The target is an SBBP repeat-containing protein from Candidatus Lokiarchaeota archaeon, possibly a single domain of it.

Target sequence: MASSTESPLLQEWNKTWGGASGEDGMAVAVAADGSVYLAGVTDSFGAGSNDAFLAKYNAAGVQQWNVTWGNANSDQGRAVAVATDGSVYLAGSTNSFGAGNFDAFLAKYNAAGMQQ

Starting minibinder sequence: DKVVLDIDKDEAKAILRALNAILDDMEADEEERHSPYARHMRRSLKRMRKTALEFIRNGGDGKQPVEFDLSNN

Predicted structure:
Amino acid sequence: MASSTESPLLQEWNKTWGGASGEDGMAVAVAADGSVYLAGVTDSFGAGSNDAFLAKYNAAGVQQWNVTWGNANSDQGRAVAVATDGSVYLAGSTNSFGAGNFDAFLAKYNAAGMQQ
Amino acid sequence: DKVVLDIDKDEAKAILRALNAILDDMEADEEERHSPYARHMRRSLKRMRKTALEFIRNGGDGKQPVEFDLSNN
Repeated sequence: MASSTESPLLQEWNKTWGGASGEDGMAVAVAADGSVYLAGVTDSFGAGSNDAFLAKYNAAGVQQWNVTWGNANSDQGRAVAVATDGSVYLAGSTNSFGAGNFDAFLAKYNAAGMQQ
Repeated sequence: DKVVLDIDKDEAKAILRALNAILDDMEADEEERHSPYARHMRRSLKRMRKTALEFIRNGGDGKQPVEFDLSNN
């Protein structure tokens, strides 16, 4: 019974990240130290291009950093995984030209959010 | 396209988890499962998965450069 009113936390995160900031969460991973990594799509300012994003939160839910992956094309972070040494992997899709074919991408980040 | 990552077996297992998550999601989505626009991406993800599995099976201890091939040639 203790979690009934707190059950929609994922829905609240989705609503928050899909708002005026333009972020939509698509995947989450939890690191051994309690950090939470969220991957998804952010609406880049201007021409409506979307970038993949990766955000880190500490165990208390406080955002530590966020970064984007992509260019002027539509990119989505679709999965995130964390290795035991703290390395973080962002994987997803990129669409270079509108209704063109989707391609995959794979990117590595350290725990501080720097792409490797 | 190709990406080279300096990884060990634990990192390869993390990569494998991410790749399987996308492939499973693509299979569950009726539109994406049948979309010709997702064919290249699905092939690339499967090729990267094979690379990760091979490294887990046959790679040495410690970090090594591993090449993931994203191209569909």

Every structure and effect described here is predicted, and none rests on a binding measurement.

The first step applies I22H/H40W/M48V to the binder, and predicted affinity is far lower. In the starting design, I22 on helix 1 packs against target R78, A79 and A91. On helix 3, M48 rests on target L106, while H40 only grazes target F102 and D103. The variant cannot be placed on the target with confidence. A polar ring at 22 and a shorter side chain at 48 may both spoil nonpolar packing, but their effects cannot be separated.

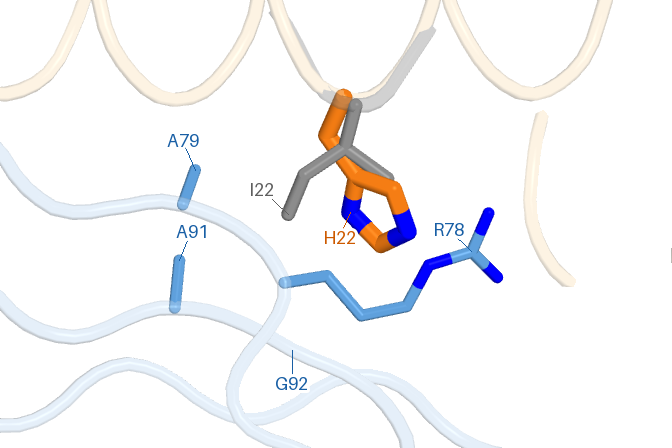
I22H laid onto the earlier pose near target R78, A79 and A91, with the old side chain gray, the new one orange and target residues blue. Only one of the repeated predictions is pictured each time, with dashes for its possible hydrogen bonds; the discussion ignores those that don't recur across predictions.

L5F/F68V, on the binder's two strands, is predicted to destabilize the complex. Both original residues pack on target L106. F5 keeps that contact and reaches target K108, but the small V68 makes no lasting contact. Binder S44 gains a hydrogen bond to target D103, while binder I7 and A14 lose target Y89 and binder L70 loses target A104. The gains apparently do not repay the lost packing.

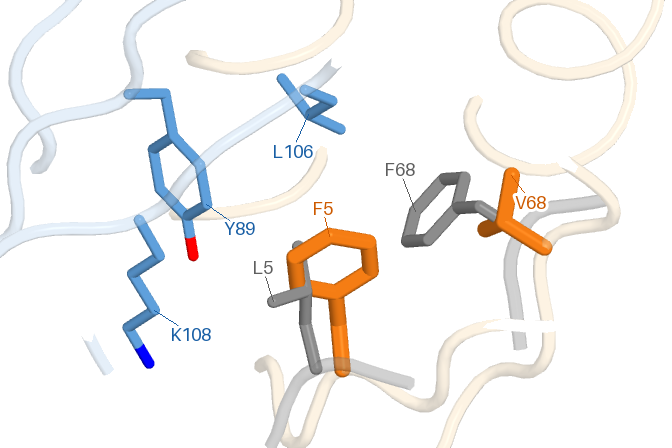
L5F/F68V beside target Y89, L106 and K108.

With I22N/M41V, the design is far inferior by the score. Binder M41, on helix 3, lies against target S93, F102, D103 and A104, and its backbone hydrogen-bonds to that of F102. No reliable binding mode emerges for the variant. Valine lacks methionine's reach and flexibility, and asparagine makes position 22 polar, so either swap could be responsible.

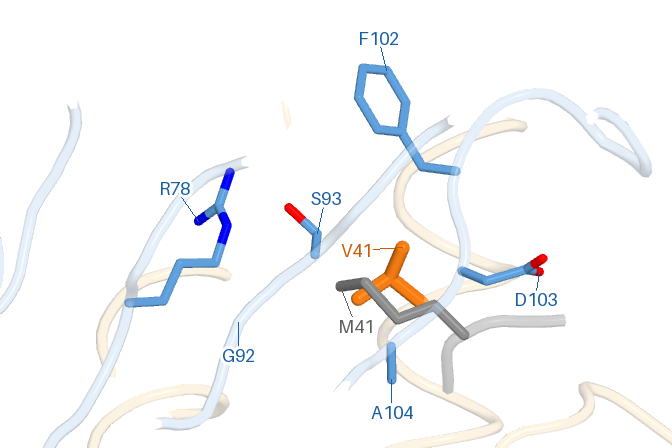
M41V among target S93, F102, D103 and A104.

D6S/I15E/Y37F is expected to reduce affinity sharply. Binder D6 and Y37 hydrogen-bond through the backbone to target K108 and F102, respectively, and Y37 also packs on F102. Serine and phenylalanine could in principle preserve these contacts, yet the variant's placement is uncertain. The likelier culprit is I15E, which puts a charge where helix 1 packs on target Y89 and L106.

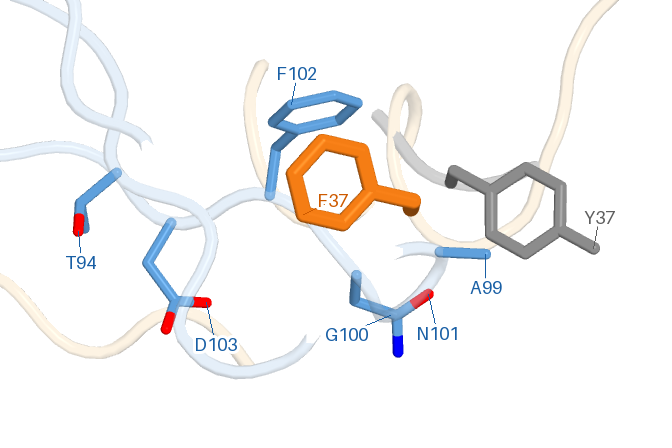
Y37F overlaid on the earlier pose near target G100, N101 and F102.

Predicted affinity is also much lower for A14E/I15E/L70F. Binder A14 fits against target A83 and Y89, and the loop residue L70 touches target A104. No trustworthy complex is obtained. Adjacent glutamates would be costly to bury against this largely nonpolar surface, although the bulkier F70 may contribute too.

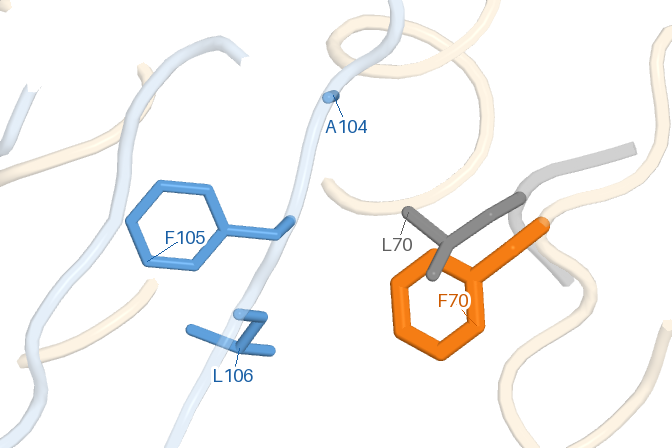
L70F superimposed on the earlier pose beside target A104, F105 and L106.

The next step, E32K/M41S, is predicted to destabilize the complex severely. E32, on the binder's helix 2, forms a salt bridge with target R78. The variant has no dependable pose to inspect, but lysine would bring a positive charge toward that arginine, and serine would leave much of M41's space empty.

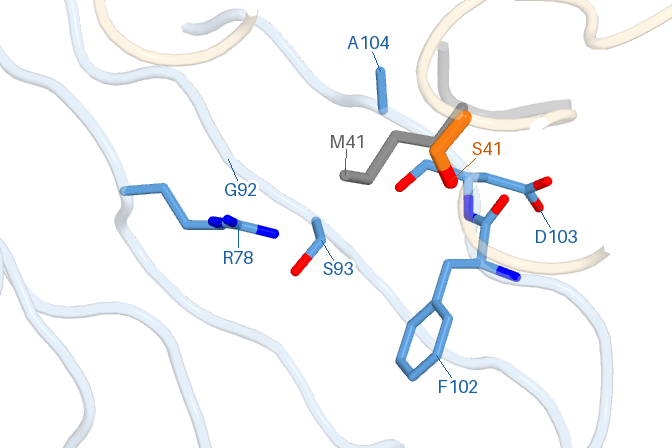
M41S laid onto the earlier pose near target S93, F102 and A104.

A14P/E32P proves far inferior by the score, and the binder's position becomes uncertain. Proline has no backbone amide hydrogen and often distorts helices, where both swaps fall. It could therefore disturb the fit of binder position 14 against target A83 and Y89, and it cannot form the salt bridge to target R78.

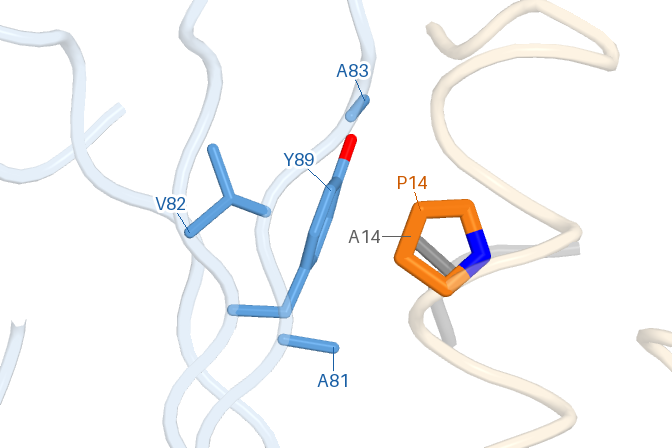
A14P overlaid on the earlier pose beside target A83 and Y89.

For R17I/Y37W/L45Q, predicted affinity is far lower. Binder R17 hydrogen-bonds to the backbone of target V82, and binder L45 packs on target A104. The variant yields no convincing arrangement. Isoleucine has no side-chain hydrogen-bond donor, glutamine makes a nonpolar contact polar, and tryptophan may crowd target F102, leaving several possible causes.

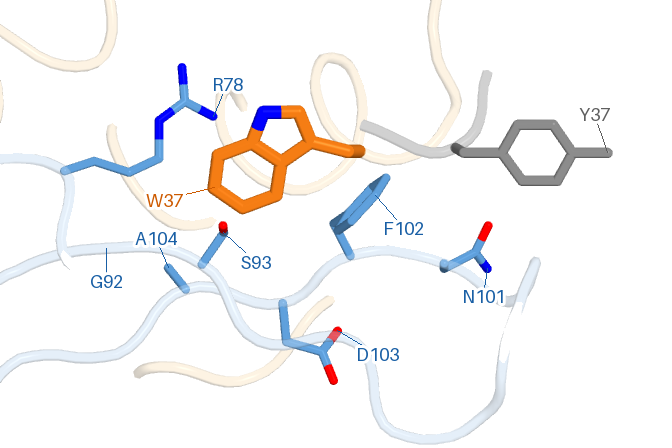
Y37W superimposed on the earlier pose near target N101, F102 and D103.

D1Q/A38Y is expected to enhance affinity. Neither aspartate nor glutamine at binder position 1 makes a steady contact. On helix 3, A38 is also out of reach of the target, whereas Y38 packs on target F102. The added aromatic contact is the likely source of the gain, though it is not tested alone. Both swaps are kept, and this variant replaces the starting sequence as the best design so far.

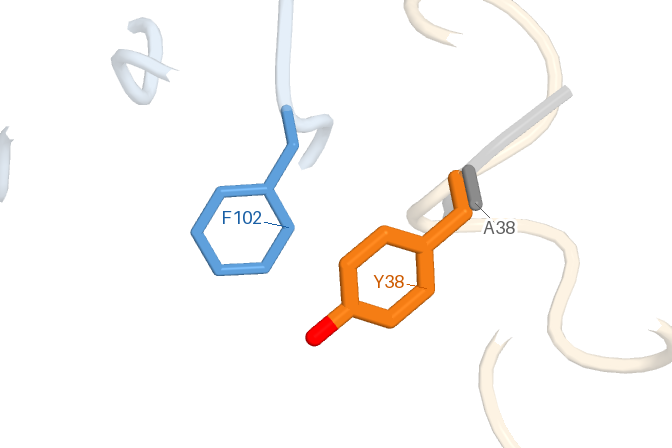
A38Y next to target F102.

Adding I22R/N72S to that design is predicted to destabilize the complex greatly, and no credible pose remains. Binder N72 has no regular contact to lose, so suspicion falls on R22, which would bring a positive charge beside target R78. Histidine, asparagine and arginine at 22 all accompany large losses, suggesting that the patch around target A79 and A91 prefers a nonpolar partner.

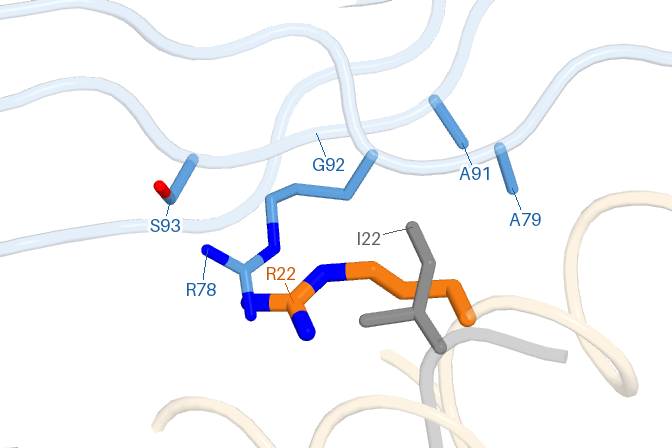
I22R near target R78, A79 and A91.

D10M/Y38M has lower predicted affinity than the best design so far. On helix 1, D10 packs on target T84 and hydrogen-bonds to both its side chain and its backbone. M10 loses these bonds and only brushes target A83 and T84, although binder E11 gains packing on target D85. Since M38 still packs on target F102, the missing hydrogen bonds are the more evident explanation.

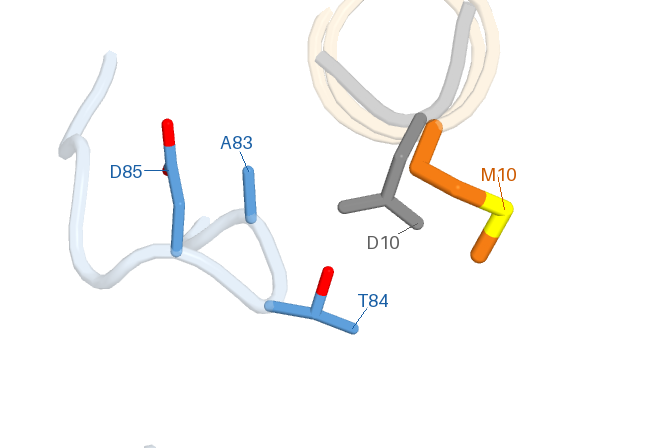
D10M beside target A83, T84 and D85.

By the score, H40I/K63P is inferior. Binder I40 packs on target D103, which histidine hardly reaches, but P63 gives up the salt bridge between the binder's loop and target D85. Binder L70 also loses a contact with target F105 that is present in the best design so far. These losses may outweigh the relief of two like-charge pairings, binder K63 with target K108 and binder D8 with target D85.

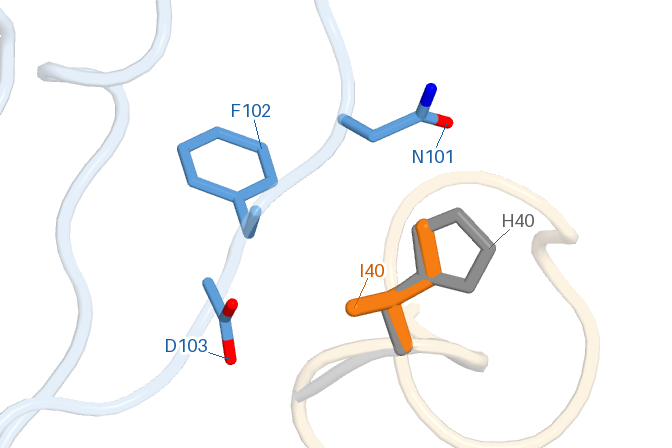
H40I near target F102 and D103.

The swaps F68I/L70I are expected to reduce affinity. Binder I68 barely reaches target L106, I70 trades packing on target A104 and F105 for a glancing touch on A104, and binder L5 loses L106 as well. Both valine and isoleucine at 68 make poorer contact than phenylalanine, which suggests that the ring's reach matters.

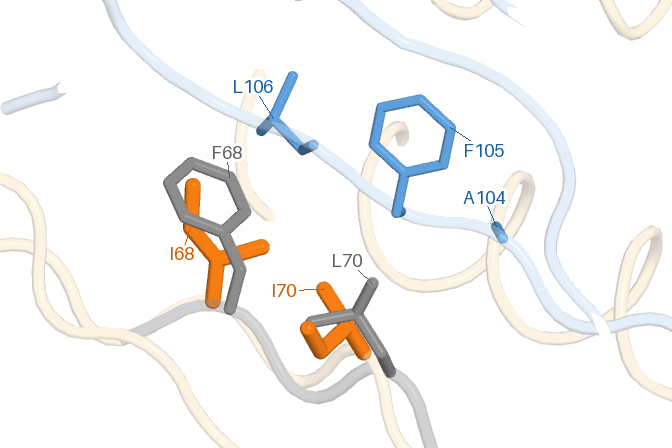
F68I/L70I alongside target A104, F105 and L106.

A21R/D24V leaves predicted affinity about the same and is not kept. On helix 1, R21 packs on target A79, which alanine only skims, while position 24 stays clear of the target with either side chain. An extra contact evidently need not improve the design.

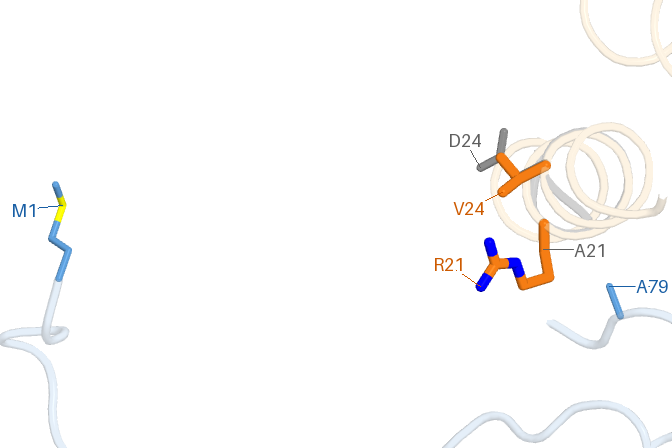
A21R/D24V with target M1 and A79.

D6L/M41Y is predicted to destabilize the complex. Binder L6 retains the backbone hydrogen bond to target K108, and Y41 keeps all of methionine's contacts while adding target G92. The contacts do not explain the loss. The rigid ring may fit less comfortably, or leucine at 6 may carry a cost of its own.

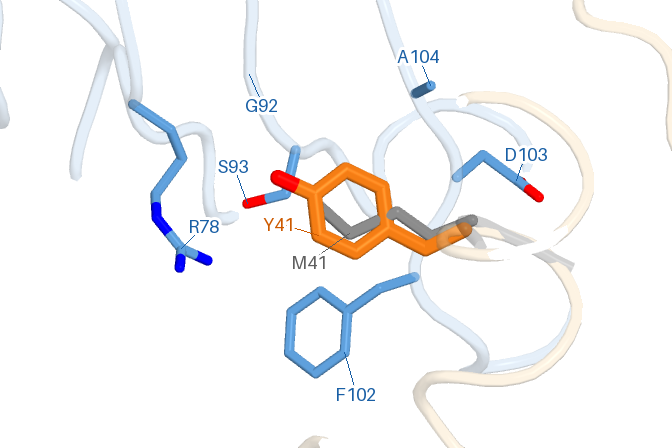
M41Y among target G92, S93, F102, D103 and A104.

Predicted affinity is much lower with H40L/M41K/M48L, and the variant has no well-defined placement. The swaps at binder positions 40 and 48 introduce nonpolar residues, whereas K41 would put a charge into the closely packed site by target F102 and A104. That seems the likeliest cause, as small or charged replacements for M41 consistently accompany large losses.

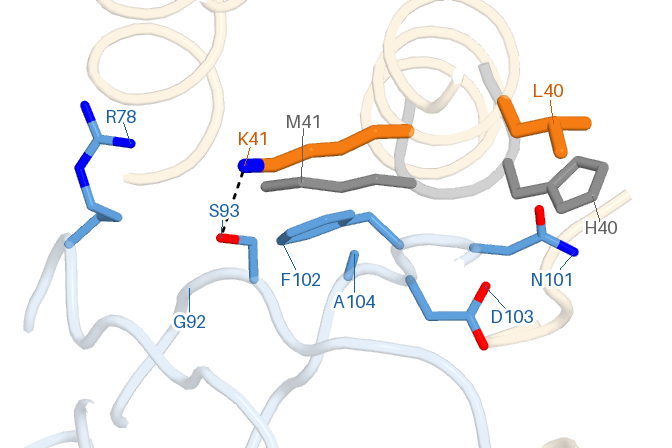
H40L/M41K near target S93, F102, D103 and A104.

E11D/H40N/L70T is superior by the score. Binder D11 still packs on and hydrogen-bonds to target Y89, and it remains near the like charge of target D85. It loses glutamate's packing on target A83, hydrogen bond to target S87 and salt bridge to target K108. N40, like histidine, scarcely touches the target, and T70 only grazes target A104.

Binder D8 is no longer close to target D85, which may ease repulsion, but the contacts otherwise offer little explanation for the gain. All three swaps are carried into the best design so far, with no separate credit for any.

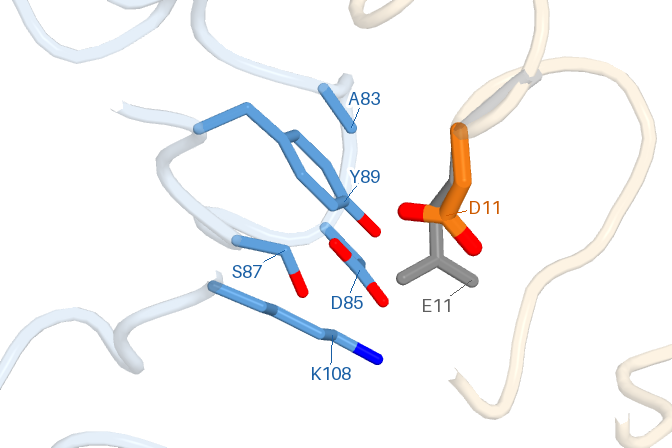
E11D near target D85, S87, Y89 and K108.

I7N/D25P/M26L is expected to reduce affinity greatly. On strand 1, N7 loses isoleucine's packing on target Y89, while P25 and L26 lose the faint contacts their predecessors make with target R78. Binder L5, D6 and E32 also part from target L106, K108 and R78, respectively. Binder V3 now packs on target L106 and D11 pairs with target K108, but D8 again approaches target D85. Such widespread change suggests that a polar residue at 7, a proline in helix 1, or both shift the binder's fit.

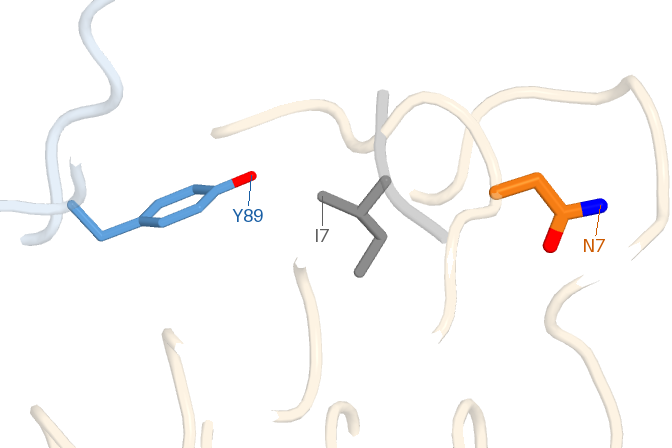
I7N beside target Y89.

The best design overall carries D1Q/E11D/A38Y/H40N/L70T. It is far superior to the start by the score, and its interface is predicted with confidence.

Final sequence: QKVVLDIDKDDAKAILRALNAILDDMEADEEERHSPYYRNMRRSLKRMRKTALEFIRNGGDGKQPVEFDTSNN

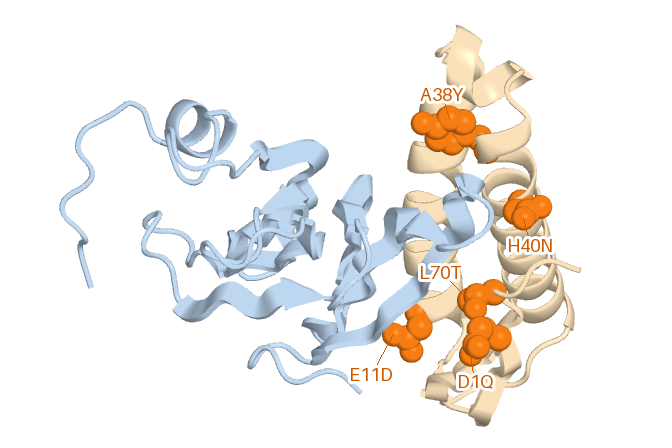
The final complex, with the target pale blue, the binder pale orange and side chains that differ from the start as orange spheres.

For this target, the predictions favor nonpolar packing across the strand surface. Binder I7, A14 and I15 cover target Y89, binder L5, I15, M48 and F68 meet target L106, and binder I22 covers target A79 and A91. Around target F102 and A104, they favor a long, flexible, uncharged side chain at binder position 41, supported by L45 and an aromatic residue at 38, with backbone hydrogen bonds from 37 and 41 to F102.

The favored polar contacts pair binder D10 with target T84, D11 with target Y89, R17 with the backbone of target V82, E32 with target R78, and K63 with target D85. Although these preferences are inferred from combined swaps, the predictions argue against polar or charged residues at binder positions 7, 15 and 22, small or charged ones at 41, smaller ones at 68, positive charges facing target R78, and prolines in the contacting helices.